# Fitting a minibinder to a bacterial ferredoxin

A phenylalanine stands out among the cysteines of this target, a bacterial 4Fe-4S ferredoxin (an iron-sulfur binding domain protein). Its ring offers a binder a broad nonpolar surface, with acidic side chains nearby.

Target sequence: MKYWRIPLDTDQIQVSKGIVYILEERCKGCGFCIEFCPRDVLEMARHYNVKGYHPPRVKKPEDCVNCHYCETICPDFAIYSVEAPAEPKPSEL

Starting minibinder, 90 residues: GFEDYKNYSYEDMRKFLKMALKELGGSIRLLMRQIRELKREMMKYGFSKDNYKKYFEIAERLANKYRPSSRAAKEALYYTLMARYNALNQ

Predicted starting complex, target first:
């Protein structure tokens, strides 16, 4: 009795497990992907990338739900996710 | 106009993204939808400095579509645009 449907919304969060991939060389250390991840999957790495920034790293890979918020918010196209255990899809880059 | 947003820092962008989230009732989903739509529209023209005036017009149109009087939605879309501009100027 407590079920609500939103049948026309095509941009809802996918409810699958995801794997996050990070293109560290593109990252400029803004931290947005970390801050806006709804599952707290990411943290700032302690190492520097080739540009001198701390990129994100995956701290809780099991919590990723492949919502694509990290790639949506990233200003530098430095992070994306794919459905686990699938290989990365080219269209997500 | 566009020149007013040209040199915003990531810290400024974070503040406006948080303001936009608050005005959207805390809905990260709605915020991401707006940003995704902006990115999709920008990609139709290609990611280029020559298209930044068009991107600004797109951001203005999308901000007015969702919240005609919403400053935070407008600012979130402008910050997404400025992040892309900064990526081109690195």
């Amino acid at each position: 009795m407590k079920y609500w449907r939103i049948p026309l919304d095509t941009d809802q969060i996918q409810v699958s497990k995801g794997i996050v991939y990070i293109l560290e060389e593109r990252c400029k250390g803004c931290g947005f992907c970390i801050e806006f991840c709804p599952r707290d999957v990411l943290e700032m790495a302690r190492h520097y990338n080739v540009k001198g920034y701390h990129p994100p790293r995956v701290k809780k890979p099991e919590d990723c739900v492949n919502c694509h918020y990290c790639e949506t918010i990233c200003p530098d196209f430095a992070i994306y996710s794919v459905e686990a255990p699938a290989e990365p899809k080219p269209s997500e880059l | 106009g566009f020149e007013d947003y040209k040199n915003y820092s990531y810290e400024d962008m974070r503040k406006f993204l948080k303001m936009a989230l608050k005005e959207l009732g805390g809905s990260i989903r709605l915020l991401m939808r707006q940003i995704r739509e902006l990115k999709r529209e920008m990609m139709k023209y290609g990611f280029s400095k020559d298209n930044y005036k068009k991107y600004f017009e797109i951001a203005e149109r999308l901000a007015n579509k969702y919240r005609p009087s919403s400053r935070a939605a407008k600012e979130a879309l402008y910050y997404t645009l400025m992040a892309r501009y900064n990526a081109l100027n690195q």

All structures and outcomes here are computed rather than measured, with each effect judged by how a structure prediction model scores the interface.

That phenylalanine is the target's Phe32, and the binder's helix 2 lies over it. Helix 3 meets target Phe36, Tyr69, Thr72 and Ile73, while helix 5 reaches the target loop bearing Pro75 and Phe77. Each variant is made from the parent, the best design so far, and replaces it only by ranking higher.

## R14V + M32R

The binder's Arg14, in helix 2, forms a salt bridge with target Glu35, hydrogen-bonds to the Cys30 backbone and rests on Phe32. Its Met32, in helix 3, touches target Phe36, Tyr69, Thr72 and Ile73.

The variant ranks far worse, and the model cannot place it reliably. Valine cannot make arginine's polar bonds, and Arg32 would bring charge into a largely nonpolar patch. Either swap could be responsible.

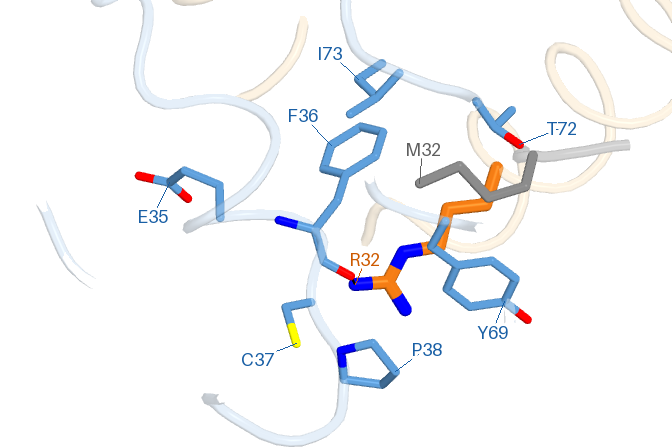
M32R near target Phe36, Tyr69, Thr72 and Ile73, with the old side chain gray, the new one orange and target residues blue. Throughout, dashed lines are the polar contacts of just the one model drawn; the text goes by what most predictions agree on, which may be fewer bonds.

## K39R

Lys39, in the binder's helix 3, hydrogen-bonds to the backbone of target Glu71 and Thr72 and leans on Phe77.

Predicted binding is essentially unchanged. Arg39 only grazes Glu71 and Thr72, and helix 2 loses some packing, but binder Arg36 gains a bond to the target's Cys67 backbone and binder Ala87 reaches Phe77. Gains and losses may cancel.

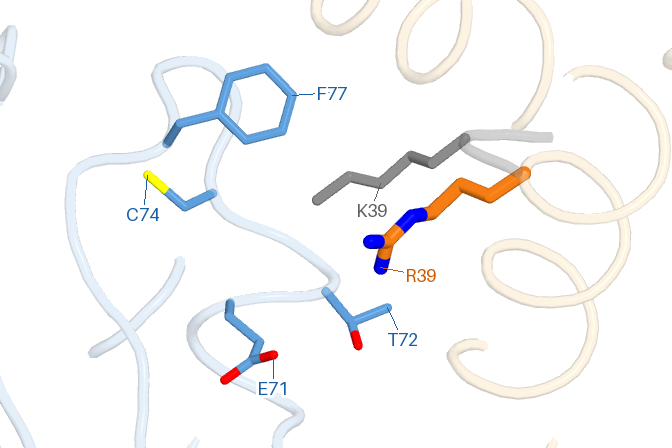
K39R beside target Glu71, Thr72 and Phe77.

## I35L + A83F + R84F

Binder Ile35, in helix 3, touches target Thr72. In helix 5, Ala83 and Arg84 meet target Pro75 and Phe77, respectively.

This combination is far inferior by the score and yields no trustworthy pose. Two adjacent rings may crowd the target loop, although their effect cannot be separated from that of Leu35.

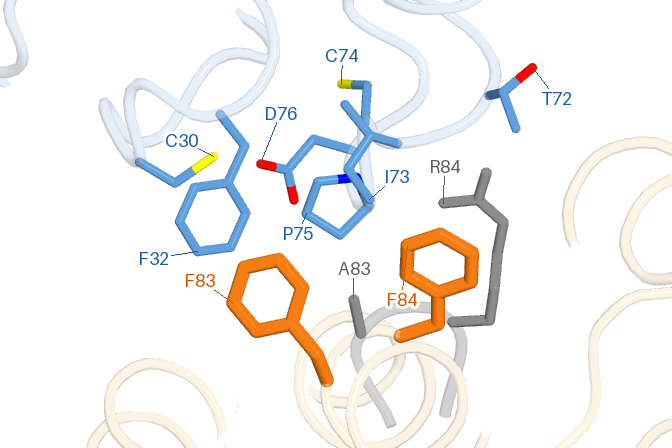
R84F and A83F with target Phe32, Ile73, Pro75 and Asp76.

## K39R + T80L + L81A

The swap of Lys39, which contacts target Glu71, Thr72 and Phe77, now accompanies two in helix 5. Neither Thr80 nor Leu81 touches the target consistently.

The variant ranks better and becomes the parent. Leu80 settles against target Pro75, and binder Arg84 bonds to the Thr72 backbone. Target Phe77 gains the binder's Ala87 and Leu88 as partners while losing its Phe47. Since K39R alone makes little difference, the helix 5 pair probably matters, perhaps because leucine covers the nonpolar proline ring better than threonine does.

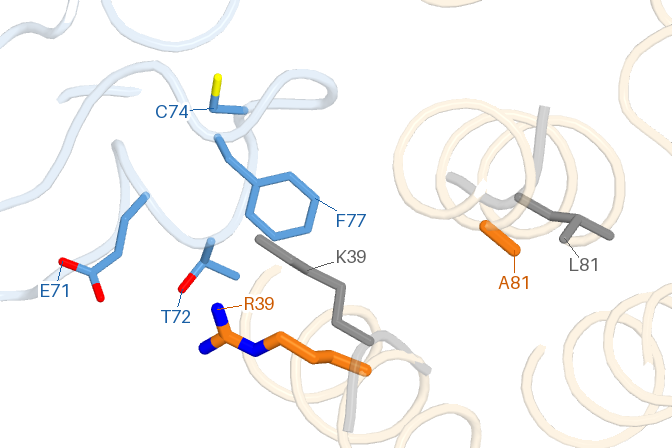
K39R and L81A with target Glu71, Thr72 and Phe77.

## I28K + L80T + R84F

Binder Ile28, in helix 3, rests on target Tyr69, and Leu80 on Pro75. Binder Arg84 lies along Pro75 and Phe77 while bonding to the Thr72 backbone.

Predicted binding is sharply reduced. The new Lys28 meets target Phe36, Thr80 meets Ile73, and Phe84 touches Ile73 and Pro75. Elsewhere, binder Tyr10 loses Phe32. Such widespread changes of partner suggest that the binder shifts into a poorer fit, with no single swap identifiable as the cause.

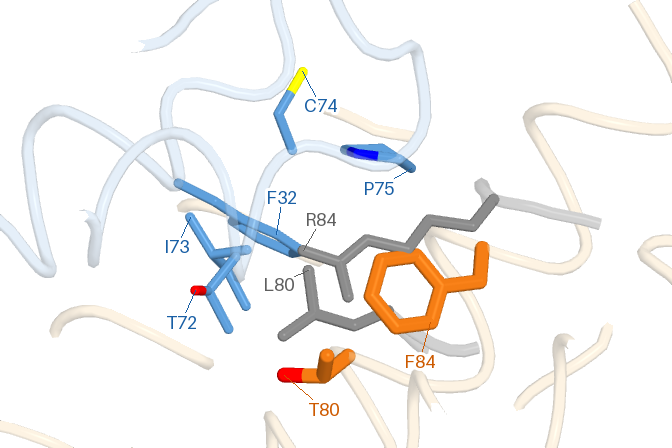
R84F and L80T near target Thr72, Ile73 and Pro75, with the old binder superimposed on the new pose.

## L88F

Leu88, near the end of the binder's helix 5, contacts target Phe77.

The variant ranks about level with the parent, so leucine stays. Phe88 touches the same ring and nothing new, suggesting that either nonpolar side chain serves.

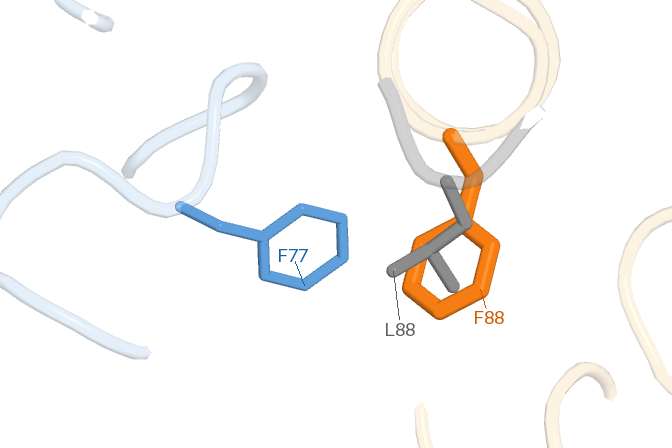
L88F next to target Phe77.

## Y10E + R29F + L31F

Tyr10, in the binder's helix 2, nestles among target Lys28, Cys30, Phe32 and Pro75 and hydrogen-bonds to Asp76. In helix 3, Arg29 brushes target Tyr69 and Leu31 lies against Phe36.

Together the swaps are predicted to weaken binding greatly, and no dependable complex emerges. Glutamate removes a well-surrounded ring and may repel Asp76, but the two new phenylalanines could also contribute.

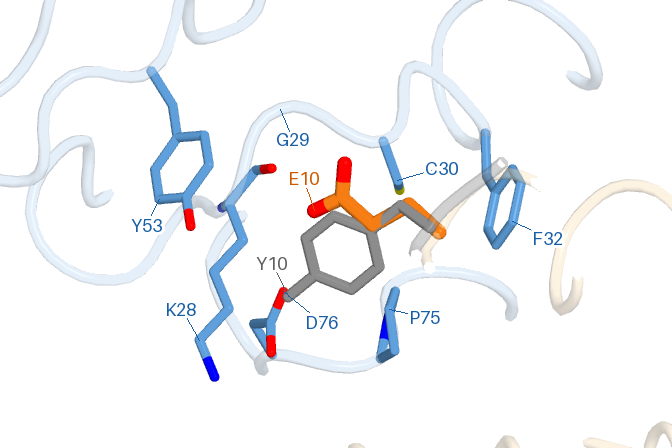
Y10E among target Lys28, Cys30, Phe32, Pro75 and Asp76.

## Y85L

Tyr85 sits in the binder's helix 5 and makes no lasting contact with the target.

Predicted binding is improved, and this variant becomes the parent. Leu85 has no stable target contact either, so the interface does not explain the gain. Leucine favors helices and might steady the segment carrying Arg84 and Leu88.

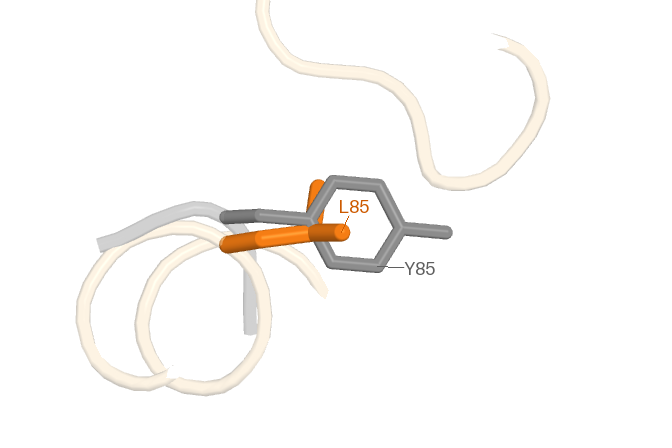
Y85L, with no target residue near enough to be drawn.

## M32Y

The binder's Met32 spans target Phe36, Tyr69, Thr72 and Ile73.

With this swap alone, the design ranks far lower. Tyr32 keeps Tyr69 and Thr72 and adds a hydrogen bond to the target's Cys67 backbone, but gives up Phe36 and Ile73. Flexible methionine probably follows this surface better than a rigid, polar-tipped ring. A new hydrogen bond need not repay lost packing.

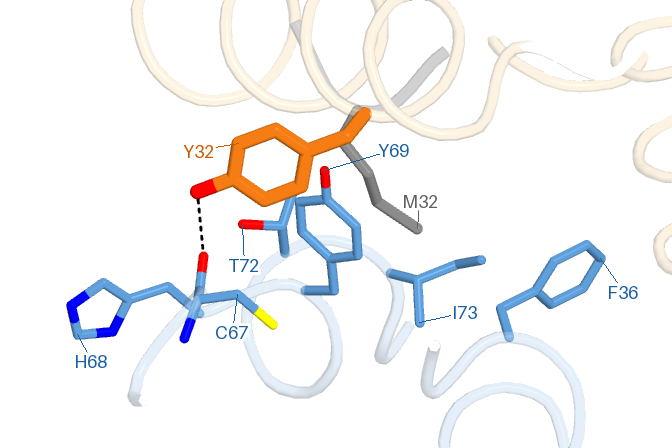
M32Y with target Phe36, Cys67, Tyr69, Thr72 and Ile73.

## Q34M + R39K

Both positions lie in the binder's helix 3. Gln34 has no persistent target contact, and Arg39 now only skims target Phe77.

The pair is superior by the score and is carried forward. Neither Met34 nor the restored Lys39 holds a steady contact, and binder Ala87 loses one with target Asp76, so the contacts leave the gain unexplained. An effect on the binder's own packing is possible.

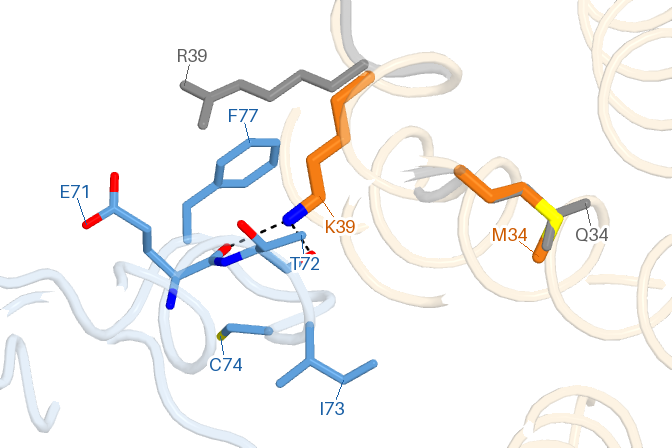
R39K and Q34M with target Glu71, Thr72, Ile73 and Phe77.

## L88F in the Met34 parent

Binder Leu88 still rests on target Phe77, now in a parent carrying Leu85, Met34 and Lys39.

The rank hardly moves, and the swap is not kept. Phe88 maintains the contact and binder Ala87 regains target Asp76, but the larger ring again appears to offer no advantage.

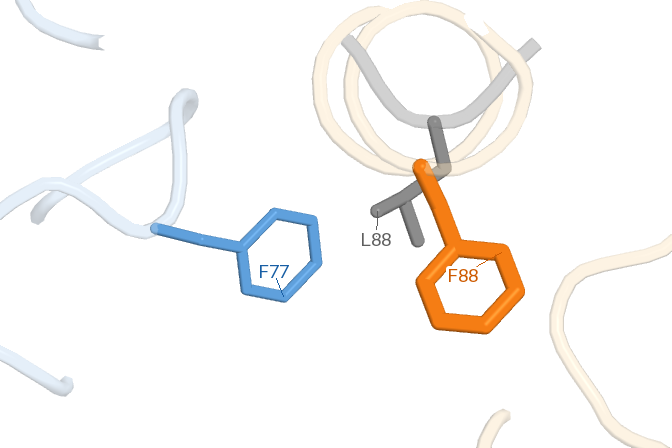
L88F alongside target Phe77.

## R14Y + A87V

Binder Arg14 pairs with target Glu35, bonds to the Cys30 backbone and covers Phe32. In helix 5, Ala87 touches target Phe77.

The variant ranks worse. Tyr14 still lies against Phe32 and Glu35 but makes neither polar bond, while Val87 touches both Asp76 and Phe77. Losing arginine's bonds is a plausible cause, though valine's added bulk may share the blame.

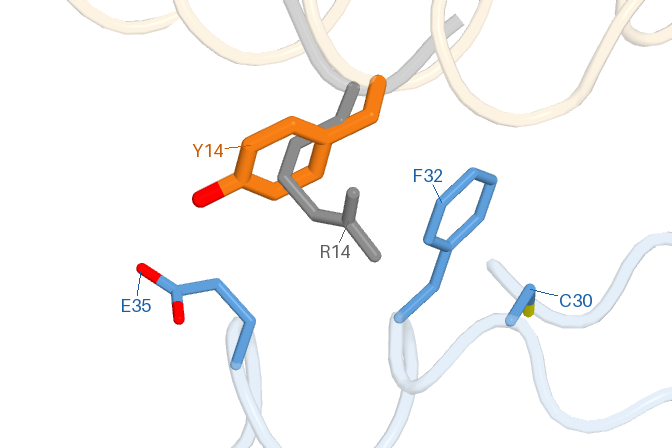
R14Y beside target Cys30, Phe32 and Glu35.

## L17P + L88P

Leu17, in the binder's helix 2, bridges target Phe32, Phe36 and Ile73. Leu88 links helix 5 to target Phe77.

Predicted binding is greatly reduced, and the binder's placement becomes uncertain. Proline lacks the amide hydrogen that helical bonding needs and has less reach than leucine, so both fold and packing probably suffer.

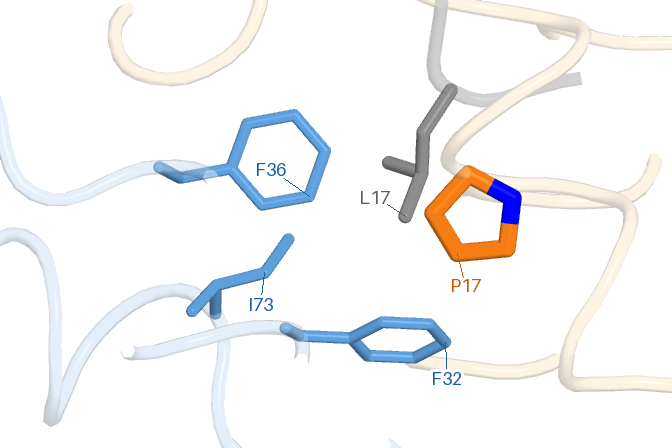
L17P facing target Phe32, Phe36 and Ile73.

## A87K

The binder's Ala87 presents only a methyl group to target Phe77.

Lysine here ranks lower. Its positive charge comes close to that of target Lys51. Binder Phe47 and Leu88 also lose Phe77, and Arg84 loses Pro75. Repulsion, extra length or both may push this end of the binder off the loop.

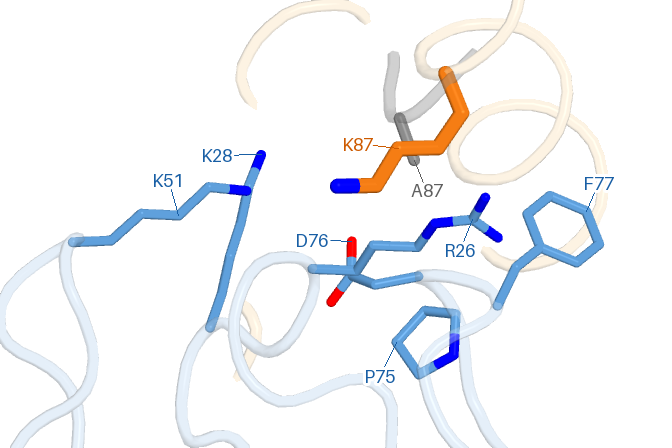
A87K with target Lys51, Pro75, Asp76 and Phe77.

## A83V + R84Y

In helix 5, binder Ala83 lightly contacts target Pro75 and Asp76, while Arg84 stretches across Pro75 and Phe77.

The pair is predicted to weaken binding. Locally, contacts grow: Val83 presses on Pro75, and Tyr84 keeps arginine's partners while bonding to the backbone of target Thr72 and Ile73. Farther away, however, binder Leu17 and Leu31 lose target Phe36, and binder Lys18 loses its salt bridge to Glu35. Bulk on one side may tilt the binder away from the other.

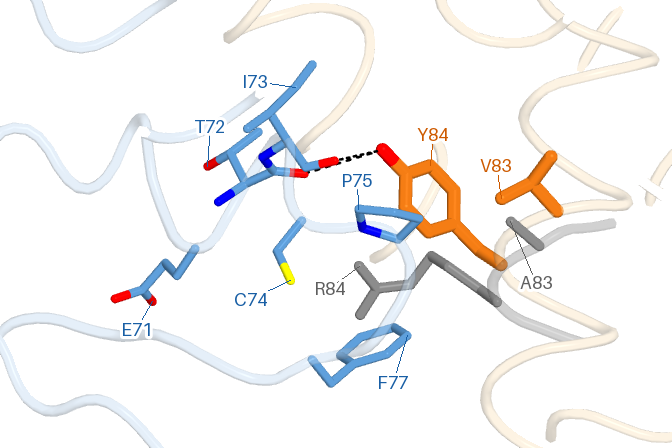
R84Y and A83V near target Thr72, Ile73, Pro75 and Phe77.

## Y10L + M32F + I35H

Binder Tyr10 touches target Lys28, Cys30, Phe32 and Pro75 and bonds to Asp76. In helix 3, Met32 covers the target patch around Phe36 and Tyr69, and Ile35 meets Thr72.

This variant ranks far below the parent. Leu10 retains only Cys30 and Phe32, and His35 moves to Ile73. The binder's new Phe32 keeps all of methionine's partners, so the visible losses lie at the other two positions, although no swap is isolated.

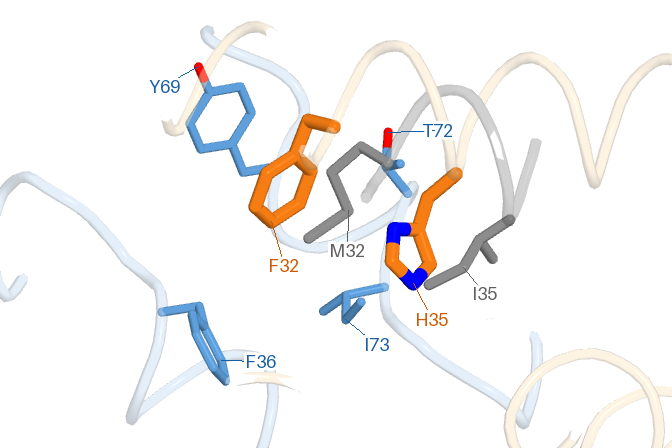
M32F and I35H against target Phe36, Tyr69, Thr72 and Ile73.

## Q34M + T80L + L81A + Y85L: the accumulated swaps

The best design overall is the parent produced by Q34M + R39K. It ranks far better than the start, and its interface is predicted with confidence.

Final sequence: GFEDYKNYSYEDMRKFLKMALKELGGSIRLLMRMIRELKREMMKYGFSKDNYKKYFEIAERLANKYRPSSRAAKEALYYLAMARLNALNQ

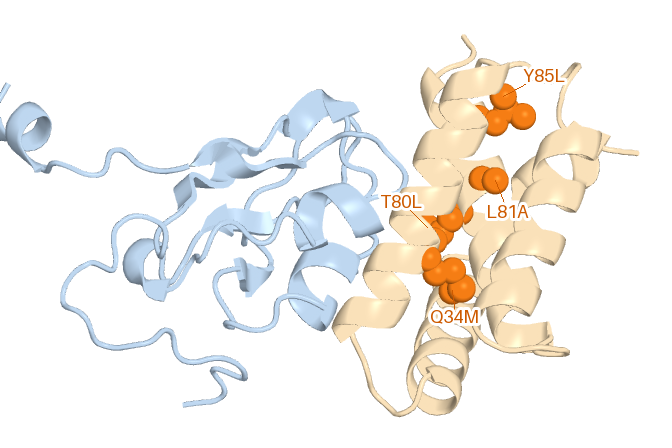
The whole final complex, with the target pale blue, the binder pale orange and side chains that differ from the start as orange spheres.

## What this target wants from a binder

The predictions favor nonpolar cover for target Phe32, Phe36, Tyr69, Thr72 and Ile73, supplied by binder Met13, Leu17, Ile28, Leu31, Ile35 and a flexible Met32. Polar bonds border this patch: the binder's aromatic Tyr10 reaches target Asp76, and its positive Arg14 and Lys18 pair with Glu35. Around target Phe77, the favored binder has Phe47, a long Arg84, a small Ala87 and either leucine or phenylalanine at position 88. Positions outside the contact surface deserve attention too, as Leu85 shows.

The predictions most directly disfavor tyrosine at binder position 32 and lysine at 87. Combined swaps also caution against charge in the nonpolar patch, proline in the helices, bulky replacements at 83 and 84, and giving up the polar bonds of Tyr10 or Arg14.